# Fitting a nanobody to a DUF5069 protein

The target is a DUF5069 domain-containing protein from Verrucomicrobiales.

Target sequence: MSVPATDLNQRPIPAFPPWLDLPPGYIVNDWIAWQKGKLVAARLRAHPEDVQIGIDWLESHRARLSGFDLDWLKMLQTRPVEEIAELIESPSPEAQQWRSGMPFKGEPFVTQAQMEAIRERAYAG

Starting nanobody, numbered sequentially rather than by an antibody scheme: EVQLVESGGGLVQTGGSLRLSCTASGSMDLIPYMGWYRQVPGTQYELVAGIPLFGPAIYEDSVKGRFTISRDNAKNTLYLQMNSLKPEDTGMYYCAGLKLGRKTPSWGQGTQVTVSS

Folding the sequences together gives this model.
Amino acid sequence: MSVPATDLNQRPIPAFPPWLDLPPGYIVNDWIAWQKGKLVAARLRAHPEDVQIGIDWLESHRARLSGFDLDWLKMLQTRPVEEIAELIESPSPEAQQWRSGMPFKGEPFVTQAQMEAIRERAYAG
Amino acid sequence: EVQLVESGGGLVQTGGSLRLSCTASGSMDLIPYMGWYRQVPGTQYELVAGIPLFGPAIYEDSVKGRFTISRDNAKNTLYLQMNSLKPEDTGMYYCAGLKLGRKTPSWGQGTQVTVSS
């Protein structure tokens, strides 16, 4: 079946890959987490000392840390801030996994106004 | 609505290479799914390669190993590197992107690729 010759600006909708059948909320939530990650990365680059906030949060919960929380603690204690920032702002699947447990909650990393702006952009579509 | 503009098409000999570019008018951070489609007149659109924001690229079987899709979000540009071109790769190539929260993609106007024997 051909595309109609007279409708250059209204082309038929092609089938995207089957994984695009995922619920829209799933992709939106991953997108929101990614935008939050970019804000955290920017804060860590501007204020490298704030890595300690994440360390302190994890240490205050040490008795209840999962293996993944311990992986985070090790990363914060051993890697340069730039490497941490590059990871958490990345769209890669690995970065999405790491962001799910990142110990940078709310202020000073993401303000309420910034969170509201992110959500507004996510649902403006 | 996102505007997409393709470039880089042309006439090339069998075995040659071309690189297609697609520039988006807005931030590609808001376009989690992008892809290249092609059409030979009289046929249906065919997905050539797709690249989700959070996952691996996907390729139509006949182009695997020869074509590489990539995106540079900082430059708002999607690329298709086409190597080892064959006459059957001839067609109009379209950039498409699905903006966050939308059900229908935006399309570019297309760029012609012609592979001579």

Every structure and binding effect here is computed rather than measured.

## Round 1

Binder D29 forms a salt bridge with target K38 and contacts W31 and W34. Binder Y33 rests on target W19, L20 and I27, and binder L100 on target V28, W31 and A122. If we make D29S+Y33V+L100F, does binding suffer?

Prediction: Yes, it suffers, so the starting design remains our template.

No reliable pose emerges. Losing the charge pair or crowding position 100 might be responsible.

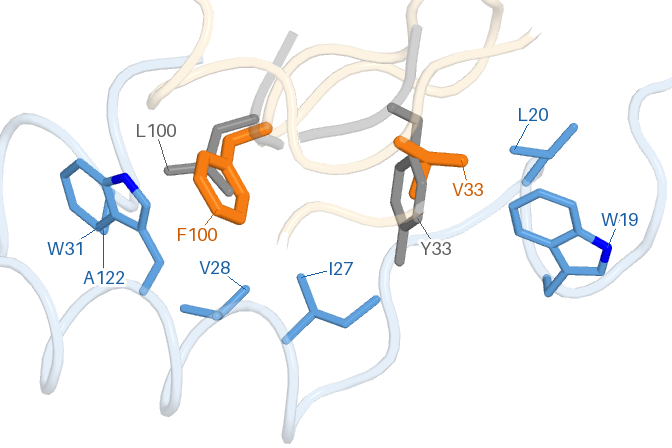
L100F+Y33V near target W19, L20, V28 and W31, with old side chains gray, new ones orange and target residues blue. The close-ups each come from a single predicted structure, whose polar contacts are dashed; the discussion ignores those that don't recur across predictions.

## Round 2

Binder F54, in CDR2, sits among target D30, W31, W34, P91 and Q96, while R102 in CDR3 grazes target G125. Quick question: does F54L+R102L improve binding?

Prediction: No, it binds worse, and the template stays.

The binder cannot be placed with confidence. F54 has more to lose, and leucine may poorly replace its broad ring.

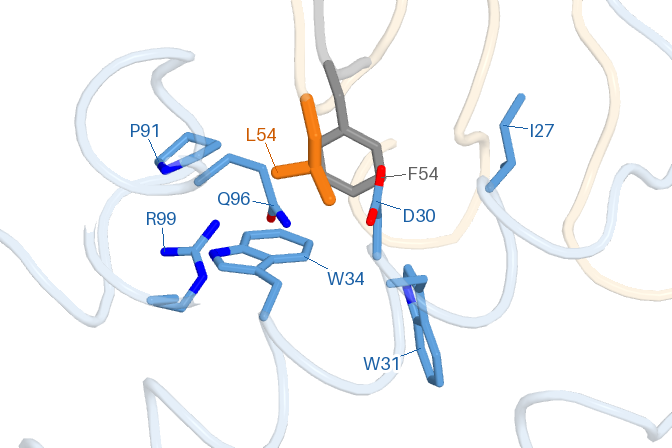
F54L among target D30, W31, W34, P91 and Q96.

## Round 3

Binder P32, in CDR1, touches target I27, and binder P52, in CDR2, touches target W19. May I ask whether P32V+P52Y is bad news for binding?

Prediction: No, it is good news. This becomes the template.

V32 keeps target I27, Y52 reaches target L20, L22, P24 and I27, and a shifted pose brings binder Y33 onto target F16. Wider nonpolar coverage plausibly helps, as might freeing the loops from proline.

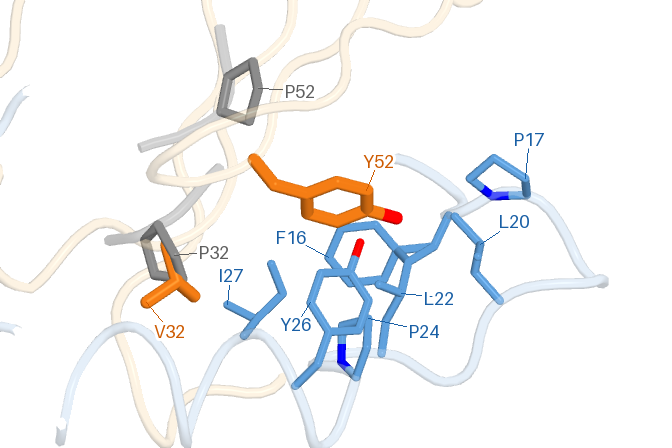
P32V+P52Y beside target L20, L22, P24 and I27.

## Round 4

Binder V32 lies against target I27, and L98 in CDR3 against target F16. Does V32I+L98F hold on as well as the template?

Prediction: Yes, about as well. Neither replacement is kept.

I32 adds target P23, while F98 trades target F16 for P14. The extra bulk seems to rearrange packing without net benefit.

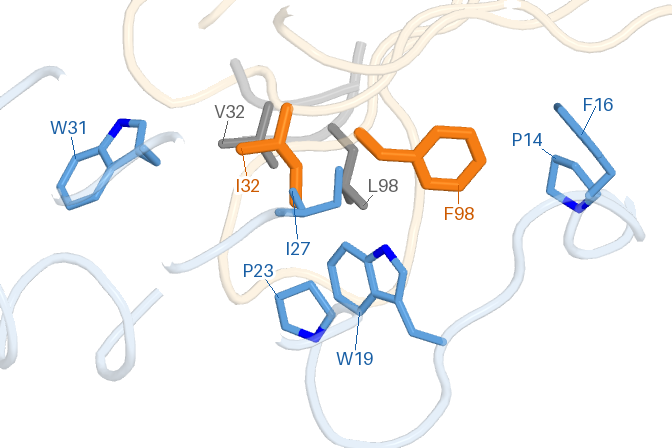
V32I+L98F near target P14, F16, P23 and I27.

## Round 5

Binder Y33 meets target F16, and binder P56 only brushes target Y26. Is binding enhanced by Y33V+P56V?

Prediction: No, it is essentially unaltered, and the template stands.

In a shifted pose, V33 touches target F16 and L20, while V56 finds no lasting partner. A smaller nonpolar side chain apparently suffices at 33 here.

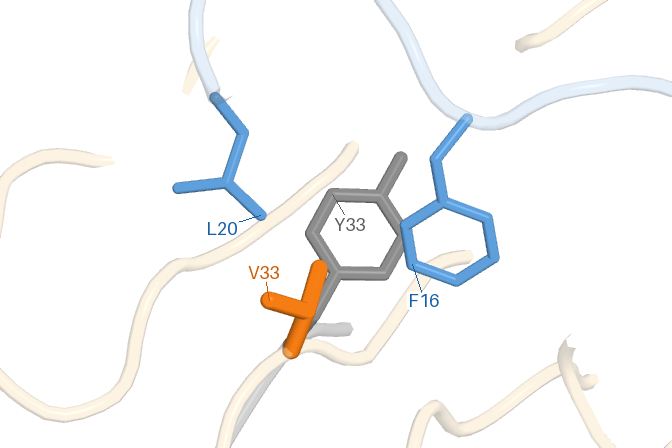
Y33V beside target F16 and L20.

## Round 6

Binder V32 contacts target I27, and binder L53 leans on target W31 and W34. Is binding gained or reduced with V32E+L53S?

Prediction: Greatly reduced. We keep the template.

The modelling yields no dependable complex. Burying a charge against isoleucine is probably costly, and serine offers tryptophans little surface, but we cannot separate these effects.

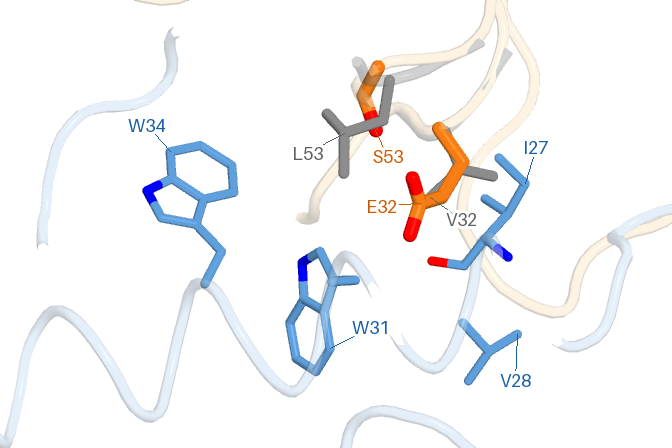
V32E+L53S laid onto the template's pose, near target I27, V28, W31 and W34.

## Round 7

Binder L30 touches target W31, while A96, at the base of CDR3, has no stable target partner. Would binding suffer with L30D+A96R?

Prediction: Yes, it would, so both are dropped.

D30 still meets target W31, and R96 contacts target I13 and hydrogen-bonds to the P14 backbone. But the pose moves, and binder Y45, Y52 and L53 lose some packing. Those losses, or a charge beside tryptophan, may outweigh the new bond.

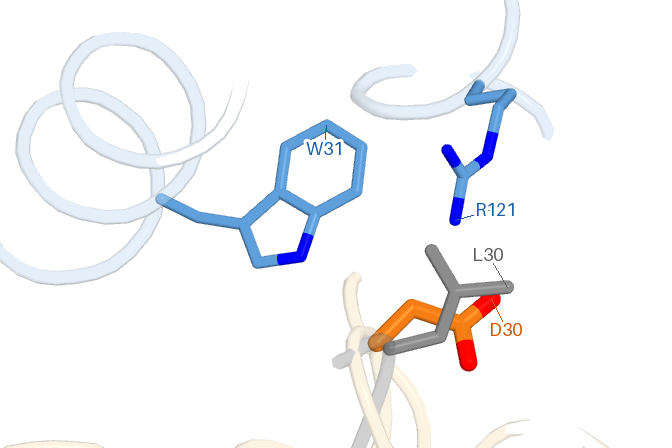
L30D near target W31 and R121.

## Round 8

Binder F54 nestles among target D30, W34, P91, S92, P93 and Q96, whereas binder P105 skims target I13. Does F54S+P105F make a better binder?

Prediction: No, a far worse one. The template is unchanged.

There is no trustworthy pose to inspect. Removing the well-surrounded ring at 54 is the likelier cause, though bulk at 105 could contribute.

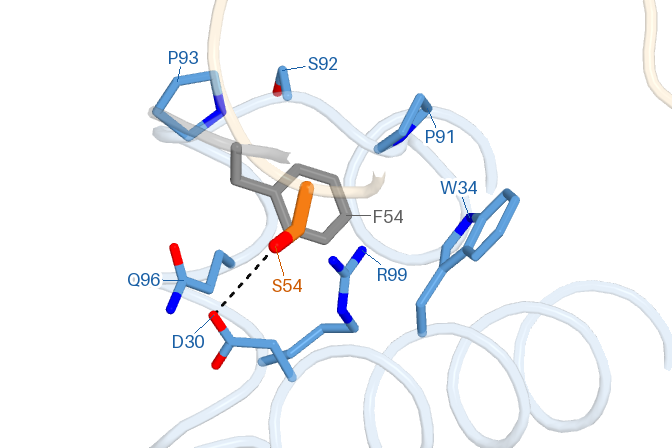
F54S among target D30, W34, P91, P93 and Q96.

## Round 9

Binder Y33 touches target F16, binder L53 covers target W31 and W34, and binder F54 lies between target W34 and the P91 region. Is Y33N+L53W+F54P bad news for binding?

Prediction: Yes, very bad news. Nothing carries forward.

The binder finds no convincing placement. Again the F54 ring is gone, and proline beside a bulky tryptophan may also distort CDR2.

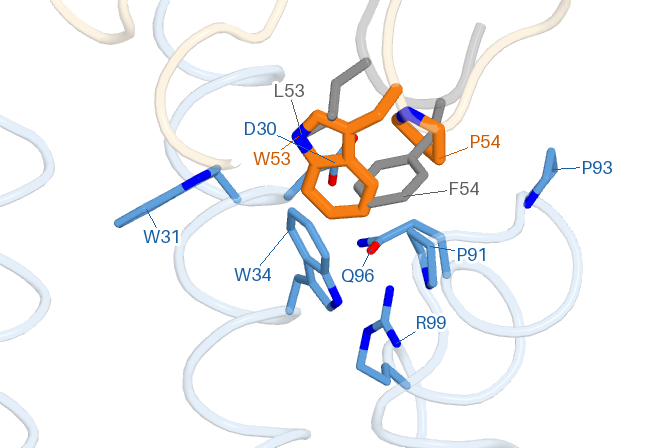
L53W+F54P near target W31, W34, P91 and Q96.

## Round 10

In CDR2, G55 has no persistent target contact, and I58 lightly touches target W19 and L20. Does G55L+I58H still hold on as well as before?

Prediction: Yes, and even better. It is our new template.

H58 lies against target W19 and hydrogen-bonds to it, while L55 just reaches target P93. The pose shifts, pairing binder D29 with target R121. These polar contacts may explain the gain, though neither replacement is tested alone.

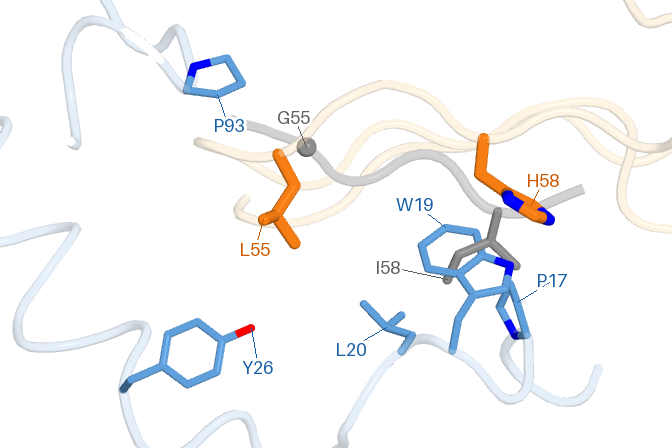
G55L+I58H near target W19, L20 and P93.

## Round 11

Binder L53 rests on target W34. In CDR3, L100 meets target V28, W31 and A122, and P105 meets target I13 and F16. Does L53T+L100I+P105G enhance binding?

Prediction: No, it diminishes binding. The template stays.

T53 and I100 keep the old partners and add target P91 and I27, respectively. However, G105 scarcely reaches the target, binder Y37 leaves target P14, and binder D29 loses target R121. Glycine may loosen this edge of the interface.

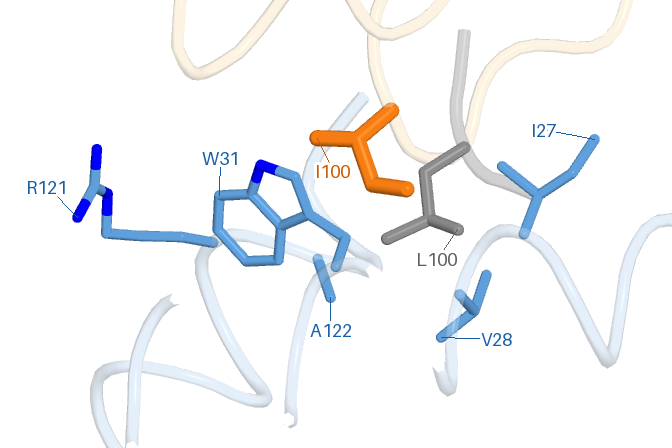
L100I among target I27, V28, W31 and A122.

## Round 12

Binder P56 now rests on target P93, while binder S106 has no regular target partner. With P56L+S106R, is binding gained or reduced?

Prediction: Sharply reduced, and the pair is discarded.

Neither new residue steadily engages the target. As the pose shifts, binder Y33, Y52 and F54 lose target P17, I27 and W31, respectively. Proline may support this arrangement, but round 5 tolerates its loss on an earlier template, and the contacts do not fully explain so large a drop.

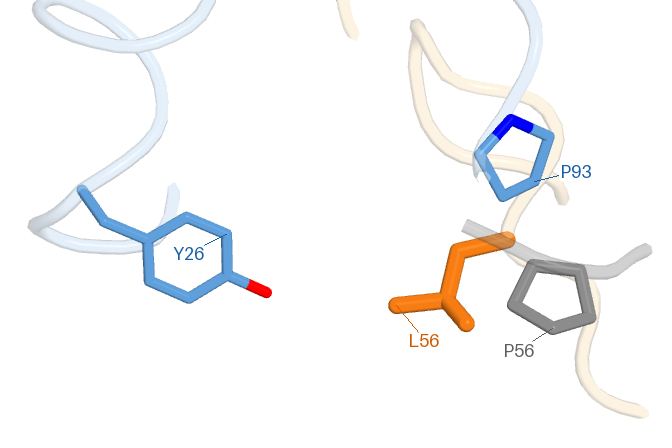
P56L near target Y26 and P93.

## Round 13

Binder F54 contacts target I27, D30, W31, W34 and Q96, and shares a backbone hydrogen bond with target P91. Binder P105 touches target I13 and F16, while neighboring binder S106 stays unengaged. If we make F54S+P105Q+S106L, does binding suffer?

Prediction: Yes, severely. We retain the template.

No credible pose results. F54S again accompanies a large loss, with different companions, which points toward the ring, although both variants also remove P105.

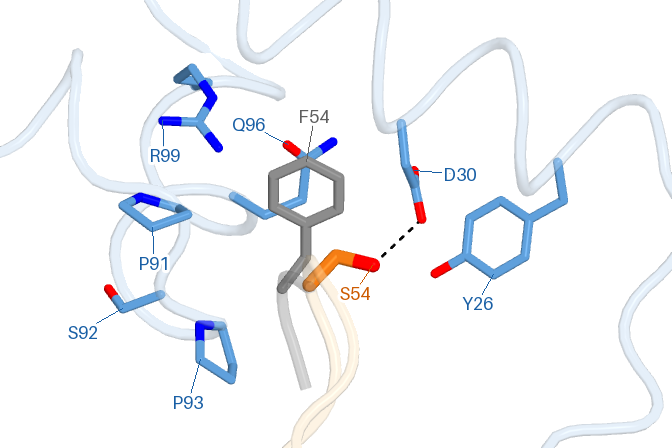
F54S near target D30, P91, P93 and Q96.

## Round 14

Binder Y33 covers target F16, P17, W19 and L20. Binder Y52 touches target L20 and I27, and binder H58 hydrogen-bonds to target W19. Does Y33L+Y52S+H58S hold the target as well as before?

Prediction: Yes, and better still. All three enter the template.

L33 fits against target F16, L20 and P23. S52 hydrogen-bonds to the backbone of target D21, S58 also bonds to D21, and binder L47 gains target W19 and L20. Together, the smaller side chains seem to let this target loop settle closer.

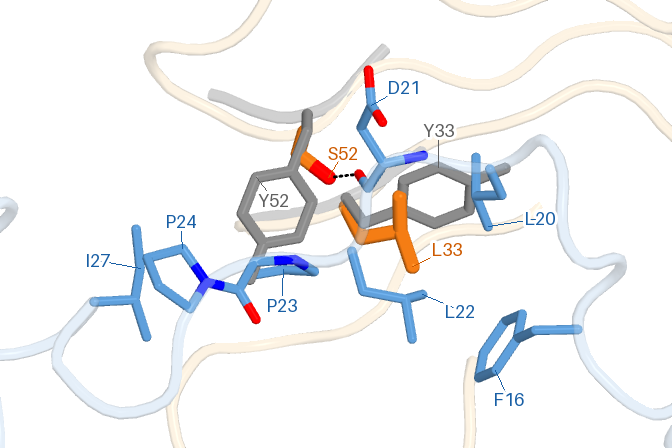
Y33L+Y52S beside target F16, L20, D21 and P23.

## Round 15

Binder V32 touches target P23 and I27, and binder S52 bonds to the target's D21 backbone. Would you call V32I+S52D bad news for binding?

Prediction: Yes, very bad news. The template stands.

The pose is too uncertain to read. Since V32I is tolerated in round 4, suspicion falls on aspartate, which cannot donate serine's hydrogen bond and may repel target D21.

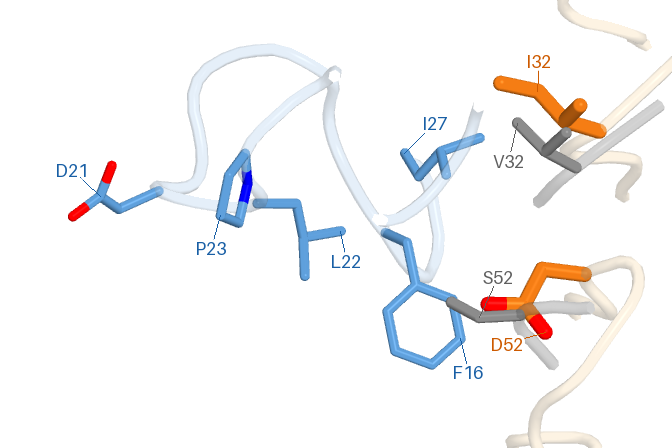
V32I+S52D near target D21, P23 and I27.

## What does this target want?

The best design comes from round 14 and is predicted to bind far better than the start, with a confidently modelled interface. It carries P32V+Y33L+P52S+G55L+I58S.

Final sequence: EVQLVESGGGLVQTGGSLRLSCTASGSMDLIVLMGWYRQVPGTQYELVAGISLFLPASYEDSVKGRFTISRDNAKNTLYLQMNSLKPEDTGMYYCAGLKLGRKTPSWGQGTQVTVSS

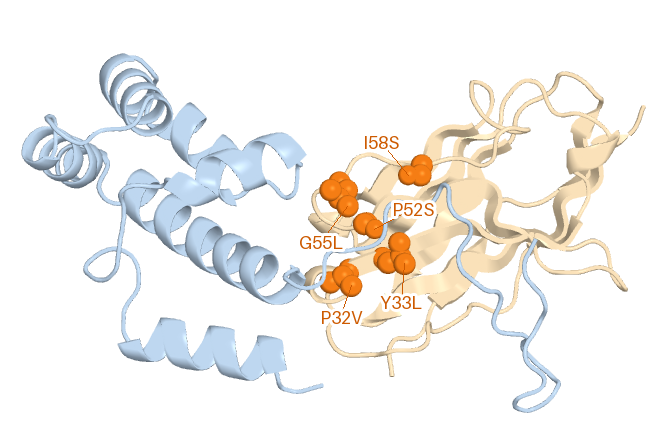
The final complex, with the target pale blue, the binder pale orange and side chains that differ from the start as orange spheres.

The predictions favor nonpolar cover for the target helix bearing I27, V28, W31 and W34, supplied by binder L30, V32, L53, L100 and an aromatic F54. Binder D29 adds a salt bridge to target K38, and binder P56 rests on target P93.

Along the target loop from F16 to P23, they favor nonpolar side chains of moderate size at binder positions 33, 47 and 55, with small, neutral hydrogen-bonding ones at 52 and 58 facing target D21. Framework aromatics Y37, Y45 and W107 cover target P12 and P14.

They disfavor replacing binder F54 or P105, putting acids at 30, 32 or 52, making 53 small and polar, and combining P56L with S106R. Because every round changes several residues, each positional preference remains an inference.